# Reading a minibinder interface on HscB

The target is HscB, an Fe-S protein assembly co-chaperone from a Saprospiraceae bacterium: MINYFELFKIPVHYYVDLTALRKQFYVLSRQTHPDQNQGADAQEESSKLNEAYKTLSDPILRLKHIIELFRGQAIEENVPFEDQGFIMQMMDLHEKIQDAMLQDSSDDIETVRSEIEDYKEFQMHHMQKDLLSIDQLDKIEDPLVDKLIQYYFKLKYFNRLEKAISGDDLEL

The starting design is an 81-residue minibinder: MTLPELFLQAVANGATEVDAPEVRSAISRAVEAGEALILSQERTPDGKVRRYRYRGAVLVLREVDGRYFLEVERDEDLLRQ

Modelled complex:
């Protein structure tokens, strides 16, 4: 598995200085830029650099990459949620979304959007110490890895809800 | 407005009414970047109070009857100790 943090010569951290990352991306891009004298290896390196930048720039993709680096393997799809409170909250929220969309009420839609944001912040706050600890540890133990996997899928679920309420729910 | 601009405005003018989507998005980006930390969410009879550590201060986002106000808690009480 390629470590994208190593390509940028930065530590495996959840919190990344995006300004510094962007500057490093431009520096590295100039060194690997294909020209008339460069072969397939230069083009492959440029493609890997672009993928790494995309991944490390997005907090959700970055978290996924961190998890996979510590596991040594890809995250399995469709991991069931273990948090019963989360499941119940999402079921309630999904019903509110359906009701708001059916009523076509802009006030109800904005109320639901704010509620989605509050639930997301609650989950972020609950994980905040764990996320900070990633940046202080050389190795992450299996219980934390499992919590991070649950959190990753919660974040993906919130993105799906945000798209649904905005009407941009394409190819979920 | 950016979060630094909103912060400076709140420091200078005290509690300032803000646009909810704008300020919520700006704070969310700061939290994702590690530039802000979530401190608390508290329900109140007429809304909610959300607190964040930001630039060495406590940023307070107060929701009152659907209106949002941003303020910065001062260190005055610490100086009086």
């Amino acid at each position: 598995m390629i470590n994208y943090f190593e390509l940028f010569k930065i530590p495996v951290h959840y919190y990344v200085d995006l300004t510094a990352l962007r500057k490093q991306f431009y520096v590295l891009s100039r060194q690997t830029h294909p020209d008339q004298n460069q072969g397939a290896d230069a083009q492959e390196e440029s493609s890997k650099l672009n993928e790494a930048y995309k991944t490390l720039s997005d907090p959700i993709l970055r978290l996924k990459h961190i998890i996979e680096l510590f596991r040594g393997q890809a995250i399995e799809e469709n991991v069931p949620f273990e948090d019963q409170g989360f499941i119940m909250q999402m079921m309630d929220l999904h019903e509110k979304i359906q009701d708001a969309m059916l009523q076509d009420s802009s006030d109800d839609i904005e109320t639901v959007r704010s509620e989605i944001e509050d639930y997301k912040e609650f989950q972020m706050h609950h994980m905040q110490k764990d996320l900070l600890s990633i940046d202080q540890l050389d190795k992450i133990e299996d219980p934390l890895v499992d919590k991070l996997i649950q959190y990753y899928f919660k974040l993906k679920y919130f993105n799906r809800l945000e798209k649904a309420i905005s009407g941009d729910d394409l190819e979920l | 407005m950016t979060l630094p601009e909103l912060f400076l405005q709140a420091v200078a003018n005290g509690a300032t009414e803000v646009d909810a989507p704008e300020v919520r998005s700006a704070i969310s980006r700061a939290v994702e970047a590690g530039e802000a930390l979530i401190l608390s969410q508290e329900r109140t009879p007429d809304g909610k109070v959300r607190r964040y550590r930001y630039r060495g201060a406590v940023l307070v986002l107060r929701e009152v009857d659907g209106r949002y106000f941003l303020e910065v808690e001062r260190d005055e009480d610490l100086l009086r100790q």

The site centres on a target helix that presents S114 and the acidic E117, D118 and E121, followed by M124, H125 and Q128. The binder meets it mainly with helix 2 and strands 1 and 2. Every structure and binding effect here is a computational prediction, not a measurement.

Each mutant makes substitutions in the current lead, the best binder so far, beginning with the starting design.

## 1. I27→H/L39→Y/R50→K

Binder I27 in helix 2 has no stable partner, L39 in strand 1 grazes target H125, and R50 in strand 2 forms a salt bridge with target D118. Is binding up, down or flat?

Result: Sharply down in the prediction, so the starting design stays. With no reliable model of the bound mutant, the cause is unclear.

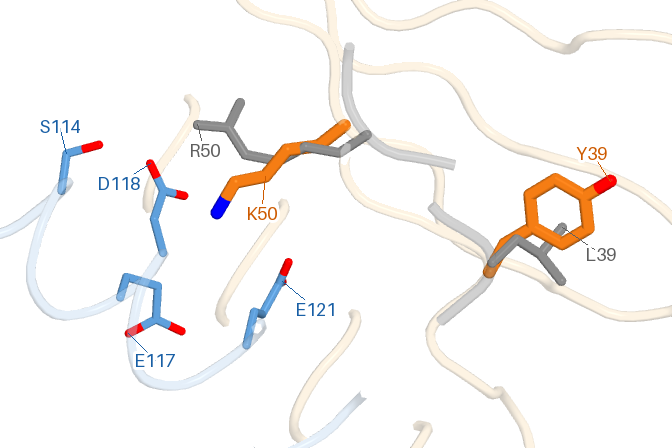
R50→K and L39→Y overlaid on the lead's pose, with old side chains gray, new ones orange, and target S114, E117, D118 and E121 blue. Here and below, any dashes link polar atoms that lie close in one sampled model; the description keeps to bonds found in a majority of the models.

## 2. G34→P/I38→L/Y68→F

Binder I38 in strand 1 rests against target E121, M124 and H125 and makes a backbone hydrogen bond to Q128. The binder's loop residue G34 brushes target Y15, and its Y68 in strand 4 brushes target S114. Do these substitutions weaken binding?

Result: Yes, predicted binding falls greatly, and no convincing complex emerges. Proline may strain the loop, or leucine's different branching may spoil the fit.

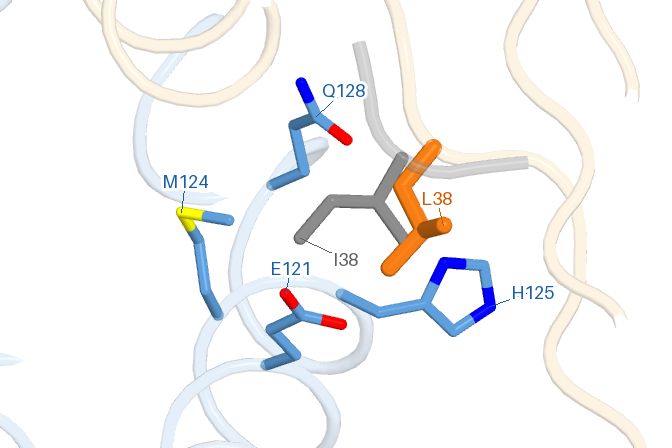
I38→L beside target E121, M124, H125 and Q128.

## 3. R24→Y/L37→V/Y52→N

Binder R24 in helix 2 touches target S114 and E117 and pairs with D118. On the binder's strands, L37 lies against target Q128 and Y52 hydrogen-bonds to target E121. Is this mutant a weaker binder?

Result: Yes, it is predicted to be much weaker. Its placement is uncertain, plausibly because two partners of the acidic patch are replaced at once.

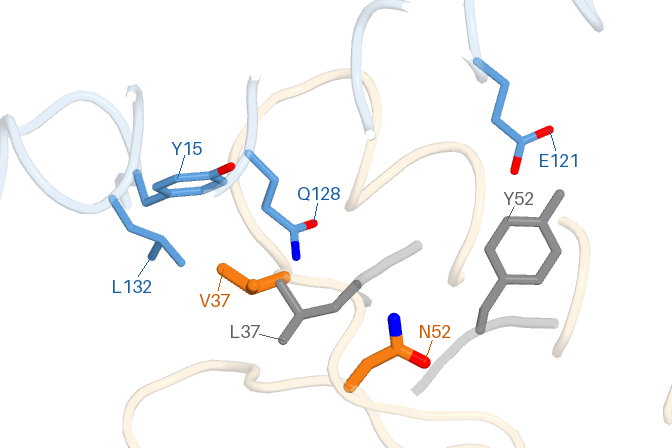
L37→V and Y52→N with target Y15, E121, Q128 and L132.

## 4. R24→E/I27→N/S28→N

All three sit in binder helix 2, where R24 bridges to target D118 while I27 and S28 lack lasting contacts. What does the change do to binding?

Result: It severely weakens modelled binding and leaves no dependable pose. A glutamate facing the target's acids probably repels them, though the asparagines may also unsettle the helix.

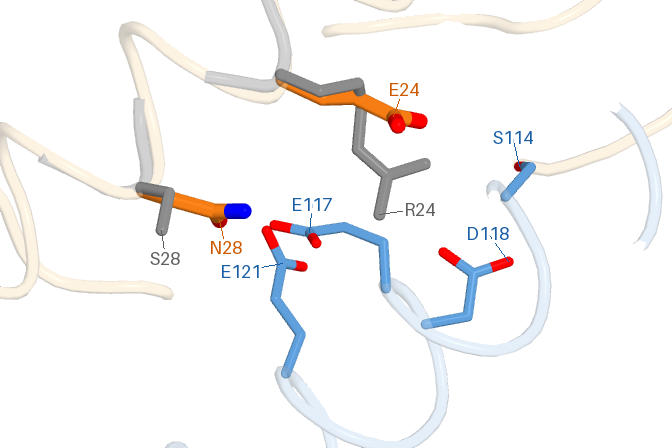
R24→E and S28→N on the lead's pose, near target S114, E117, D118 and E121.

## 5. R24→K/E32→W/Y68→T

Binder R24 pairs with target D118, E32 in helix 2 leans on target P59, and Y68 skims target S114. Can you tell whether replacing them compromises binding?

Result: Predicted binding is intact but about the same, so the current lead stays. Binder K24 pairs with target E117, and W32 covers target P59, M124 and L155, while binder V31 loses its contact with M124. T68 has no stable partner. Keeping a positive charge at 24 may help gains and losses balance.

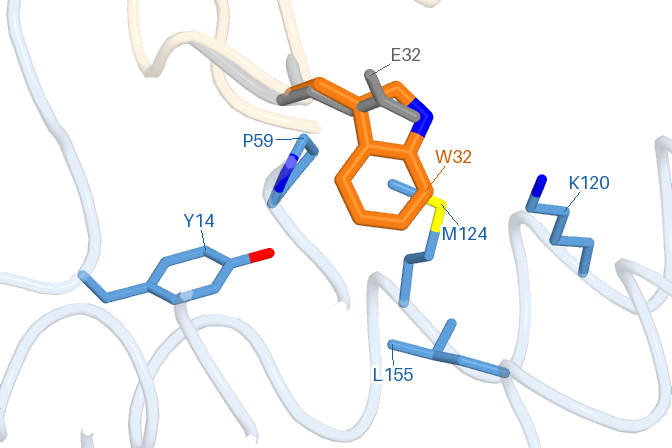
E32→W among target Y14, P59, K120, M124 and L155.

## 6. A33→E/I38→L/Q41→F

Binder A33 in helix 2 just reaches target Y15, I38 sits against the target helix, and Q41 in strand 1 hydrogen-bonds to target E121. The claim is that this mutant beats the current lead. Agree or disagree?

Result: Disagree; it is predicted to bind far worse, with no settled pose. I38→L recurs from mutant 2, making it a suspect, although it is not tested alone.

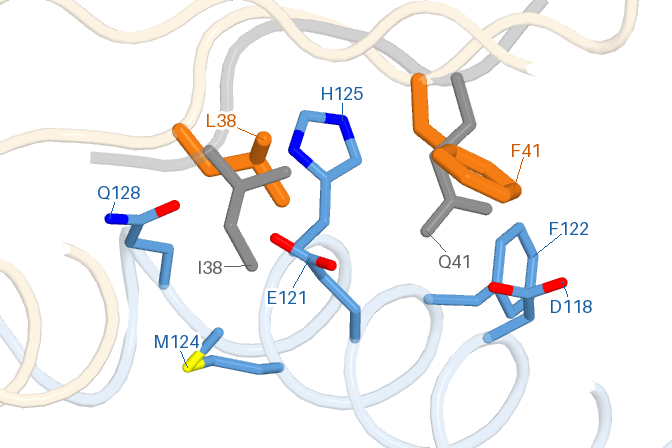
I38→L and Q41→F against the target helix from D118 to Q128.

## 7. G34→V/L37→H/I38→M

Binder G34 lightly touches target Y15, while L37 and I38 together cover target E121, M124, H125 and Q128. Does binding go up, go down or stay flat?

Result: Far down, by prediction. No trustworthy complex is available to inspect, but this loop and strand may depend on precise shape, since methionine is still hydrophobic.

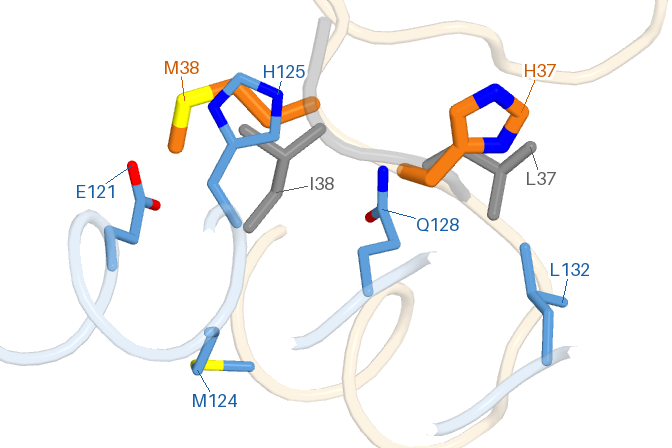
I38→M and L37→H on the lead's pose, with target M124, H125, Q128 and L132.

## 8. P21→R/S28→R/Q41→L

Binder P21 and S28 in helix 2 make no consistent contact, while Q41 hydrogen-bonds to target E121. Do these substitutions weaken binding?

Result: No, they strengthen predicted binding, and all three enter the current lead. Binder R21 forms a salt bridge with target E110, and R28 forms one with target E117. These pairs seem to outweigh the nearby positive charges of target R113 and K120 and the lost hydrogen bonds from binder positions 24 and 41. L41 finds no regular partner here.

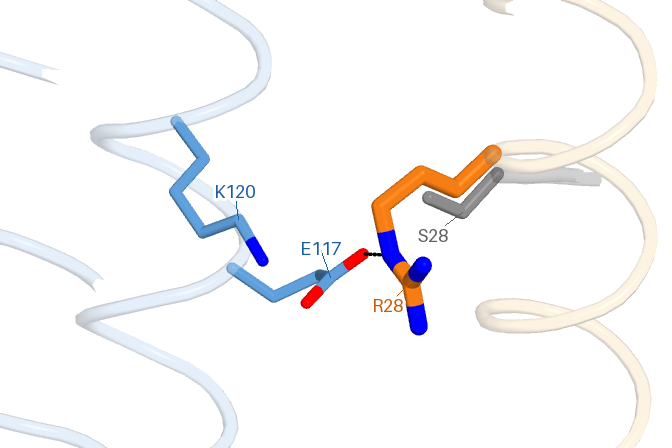
S28→R beside target E117 and K120.

## 9. R28→S/E32→I/G34→D

Binder R28 now pairs with target E117, E32 rests on target P59, and G34 grazes target Y15. Does this change make a weaker binder?

Result: Yes, a far weaker one in the prediction, with no clear docking position. The starting design docks with S28, so the substitutions at 32 or 34 probably contribute.

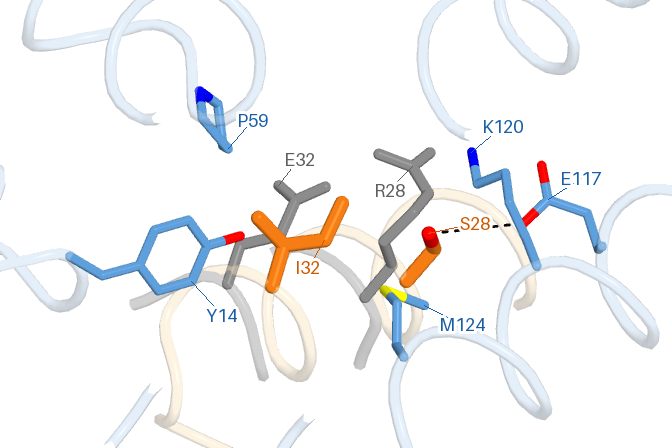
E32→I and R28→S with target P59, E117, K120 and M124.

## 10. R28→H/R50→K/Y52→W

Binder R28 and R50 bridge to target E117 and D118 respectively, and Y52 hydrogen-bonds to target E121. What happens to binding?

Result: It is predicted to weaken. Binder H28 hydrogen-bonds to target E117 and E121, and K50 pairs with target D118 and E121, but W52 loses contact. Giving up the salt bridge at 28 and the tyrosine's hydrogen bond likely costs more than the new contacts return.

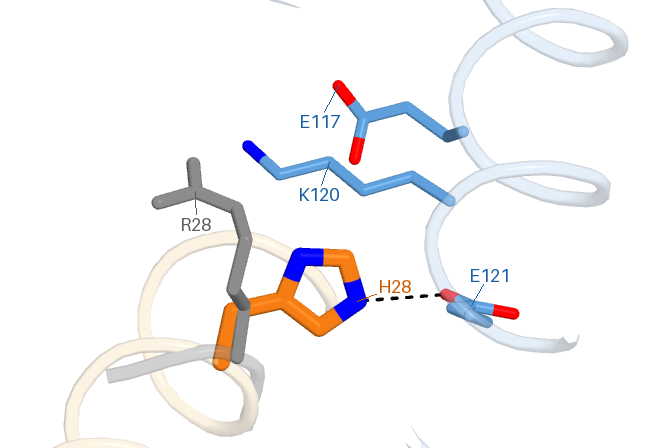
R28→H near target E117, K120 and E121.

## 11. R21→D/I38→L/K48→V

Binder R21 pairs with target E110, K48 in strand 2 pairs with target D118, and I38 nestles by target M124 and H125. Would you say these substitutions compromise binding?

Result: Yes, modelled binding suffers badly, and the pose becomes unreliable. Removing two positive charges and adding an acid probably suits this surface poorly, and I38→L may add to the damage.

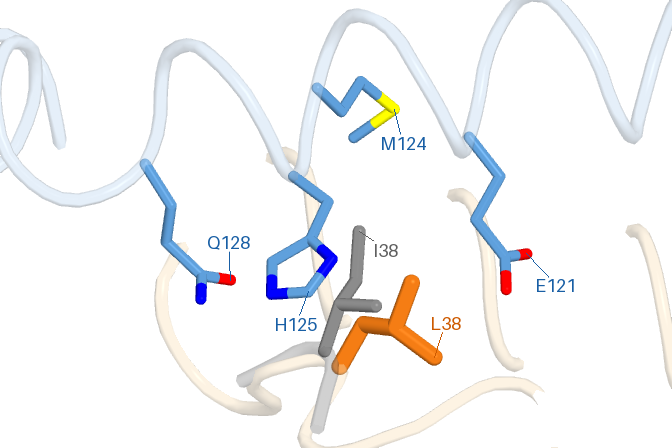
I38→L on the lead's pose, facing target E121, M124, H125 and Q128.

## 12. A33→L/R50→E/Y68→I

Binder A33 and Y68 make glancing contacts with target Y15 and S114, while R50 bridges to target D118. Suppose someone calls this mutant the better binder. Do you agree?

Result: Disagree; computed binding is much worse, without a credible pose. Reversing the charge next to target D118 is a likely cause, though not an isolated one.

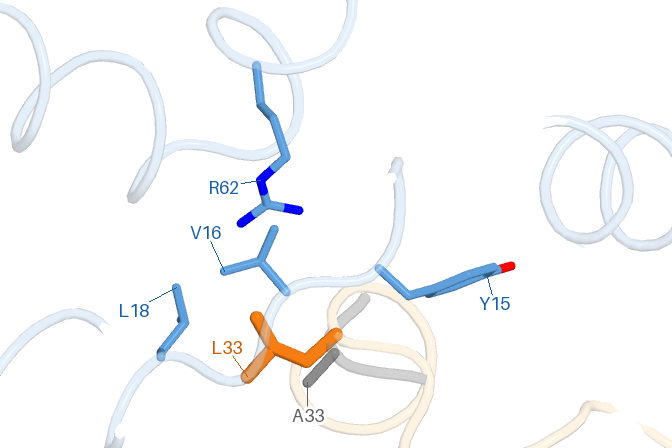
A33→L on the lead's pose, near target Y15, V16, L18 and R62.

## 13. R21→Q/R24→E/R28→M

These arginines of binder helix 2 together form salt bridges with target E110, E117, D118 and E121. Up, down or flat?

Result: Down, in the prediction. Binder Q21 has no lasting partner, E24 sits near the like-charged target D118, and M28 settles against target M124. Hydrophobic contact apparently fails to make up for the lost charge pairing.

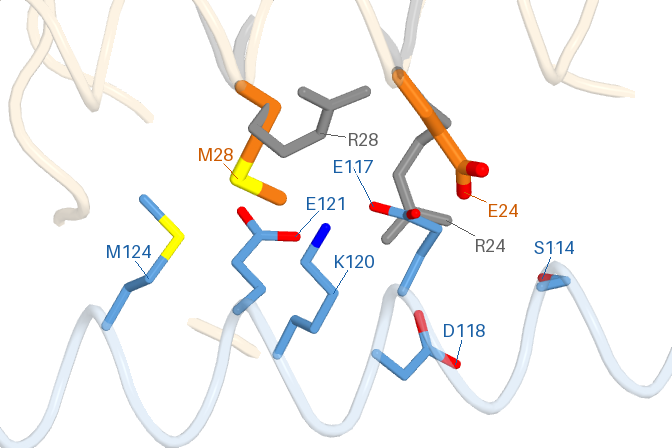
R24→E and R28→M with target E117, D118, E121 and M124.

## 14. A33→S/R43→E/E73→R

Binder A33 brushes target Y15, while R43 in strand 1 and E73 in strand 4 have no regular target partner. Does changing them weaken binding?

Result: No, predicted binding strengthens, and this mutant becomes the current lead. Binder S33 only skims target Y15 and V16, and E43 and R73 remain unengaged. Elsewhere, binder L41 now meets target E121 and H125, and R50 gains a salt bridge to E121 as I38 loses touch with it. A subtle repositioning may be responsible, since the new residues' own contacts do not explain the gain.

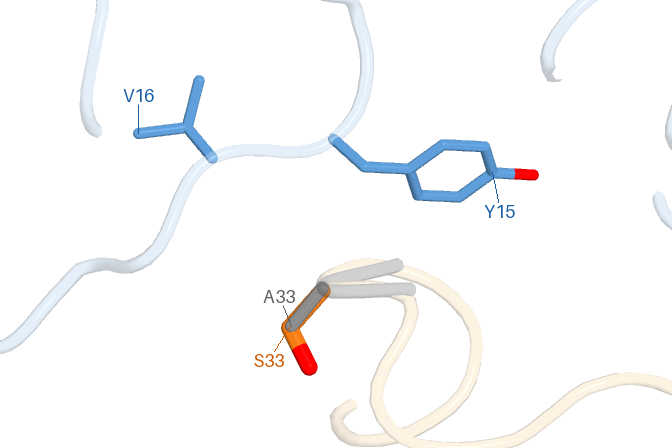
A33→S beside target Y15 and V16.

## 15. L41→D/K48→F/R50→H

Binder L41 lies against target E121 and H125, K48 pairs with target D118, and R50 pairs with both acids. Is the mutant a weaker binder?

Result: Yes, it is expected to be far weaker and cannot be placed reliably. The binder's sheet loses two positive charges and gains an acid, which probably turns attraction toward repulsion.

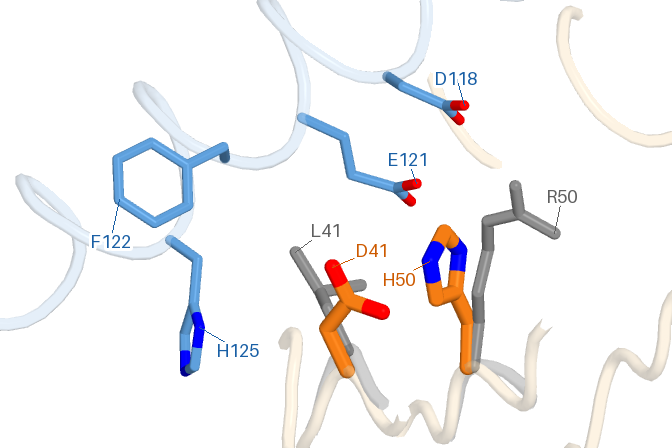
L41→D and R50→H on the lead's pose, with target D118, E121, F122 and H125.

## 16. S33→A/I38→L/R50→H

Binder S33 grazes target Y15 and V16, I38 contacts target M124, H125 and Q128, and R50 bridges target D118 and E121. What do the substitutions do to binding?

Result: They greatly weaken predicted binding, leaving the pose unresolved. Earlier leads dock with A33, so suspicion falls on leucine's shape at 38 and the shorter, mostly neutral histidine at 50.

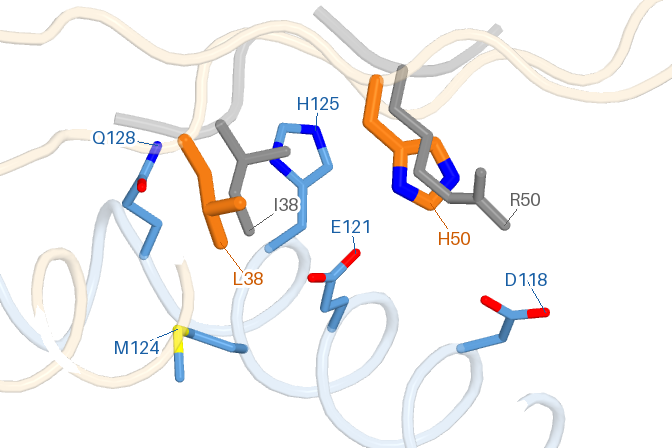
I38→L and R50→H with target D118, E121, M124, H125 and Q128.

## 17. E32→L/S33→V/L41→K

Binder E32 touches target P59, S33 borders target Y15 and V16, and L41 rests on target E121 and H125. Is binding compromised?

Result: Yes, heavily in the prediction, and no firm pose shows why. A lysine introduced near the acidic patch is evidently no guarantee of improvement.

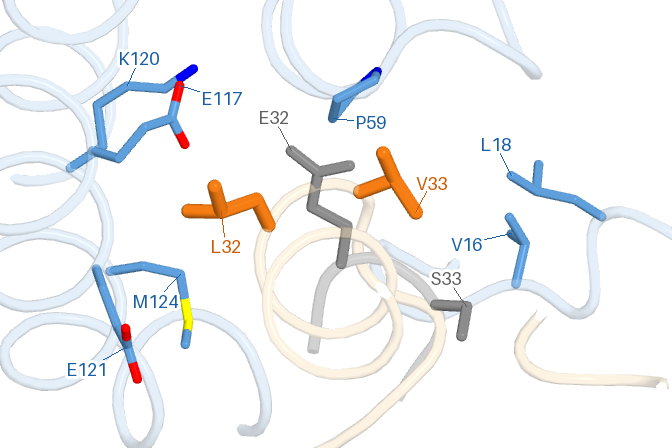
E32→L and S33→V with target V16, L18, P59 and M124.

## 18. R24→Y/I38→S/K48→N

Binder R24 pairs with target D118 and E121, K48 also pairs with D118, and I38 covers target M124 and H125. The claim is that this mutant binds better. Agree or disagree?

Result: Disagree; it is predicted to bind far worse, with no well-defined complex. It probably sacrifices both salt bridges and hydrophobic packing.

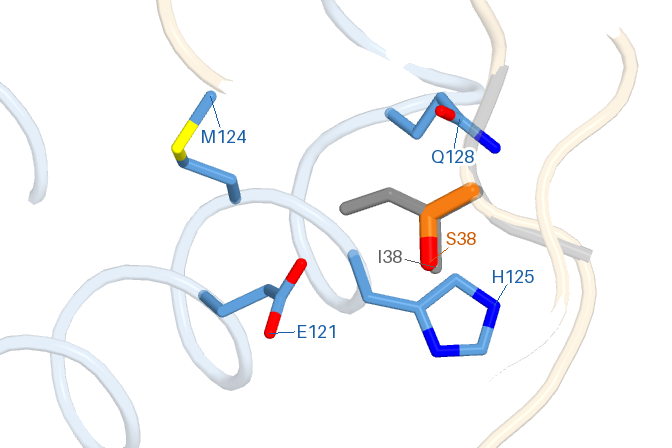
I38→S on the lead's pose, beside target E121, M124, H125 and Q128.

## What this target wants

The best design is mutant 14, which carries P21→R/S28→R/A33→S/Q41→L/R43→E/E73→R and is predicted to bind far better than the start: MTLPELFLQAVANGATEVDAREVRSAIRRAVESGEALILSLEETPDGKVRRYRYRGAVLVLREVDGRYFLEVRRDEDLLRQ

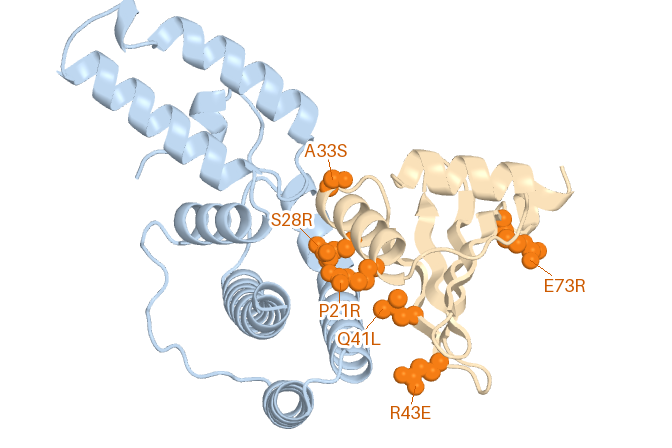
The final complex, with the target pale blue, the binder pale orange and side chains that differ from the start as orange spheres.

The predictions favor long, positive side chains facing target E110, E117, D118 and E121. Binder R21, R24 and R28 supply them from helix 2, and K48 and R50 from strand 2, with lysine apparently tolerated at 24. Binder tyrosines add hydrogen bonds, Y52 to target E121 and the seemingly more replaceable Y68 to target S114.

Beside the charged patch, the predictions favor aliphatic residues: binder V31, L37, I38 and L41 cover target M124, H125, Q128 and L132. Every mutant that replaces binder I38 or G34 fares far worse, even when isoleucine merely becomes leucine.

The modelled results argue for keeping those two residues, preserving the salt bridges, and avoiding acids at binder positions 21, 24, 41 and 50. Because the substitutions always come in groups, each single-position preference remains an inference.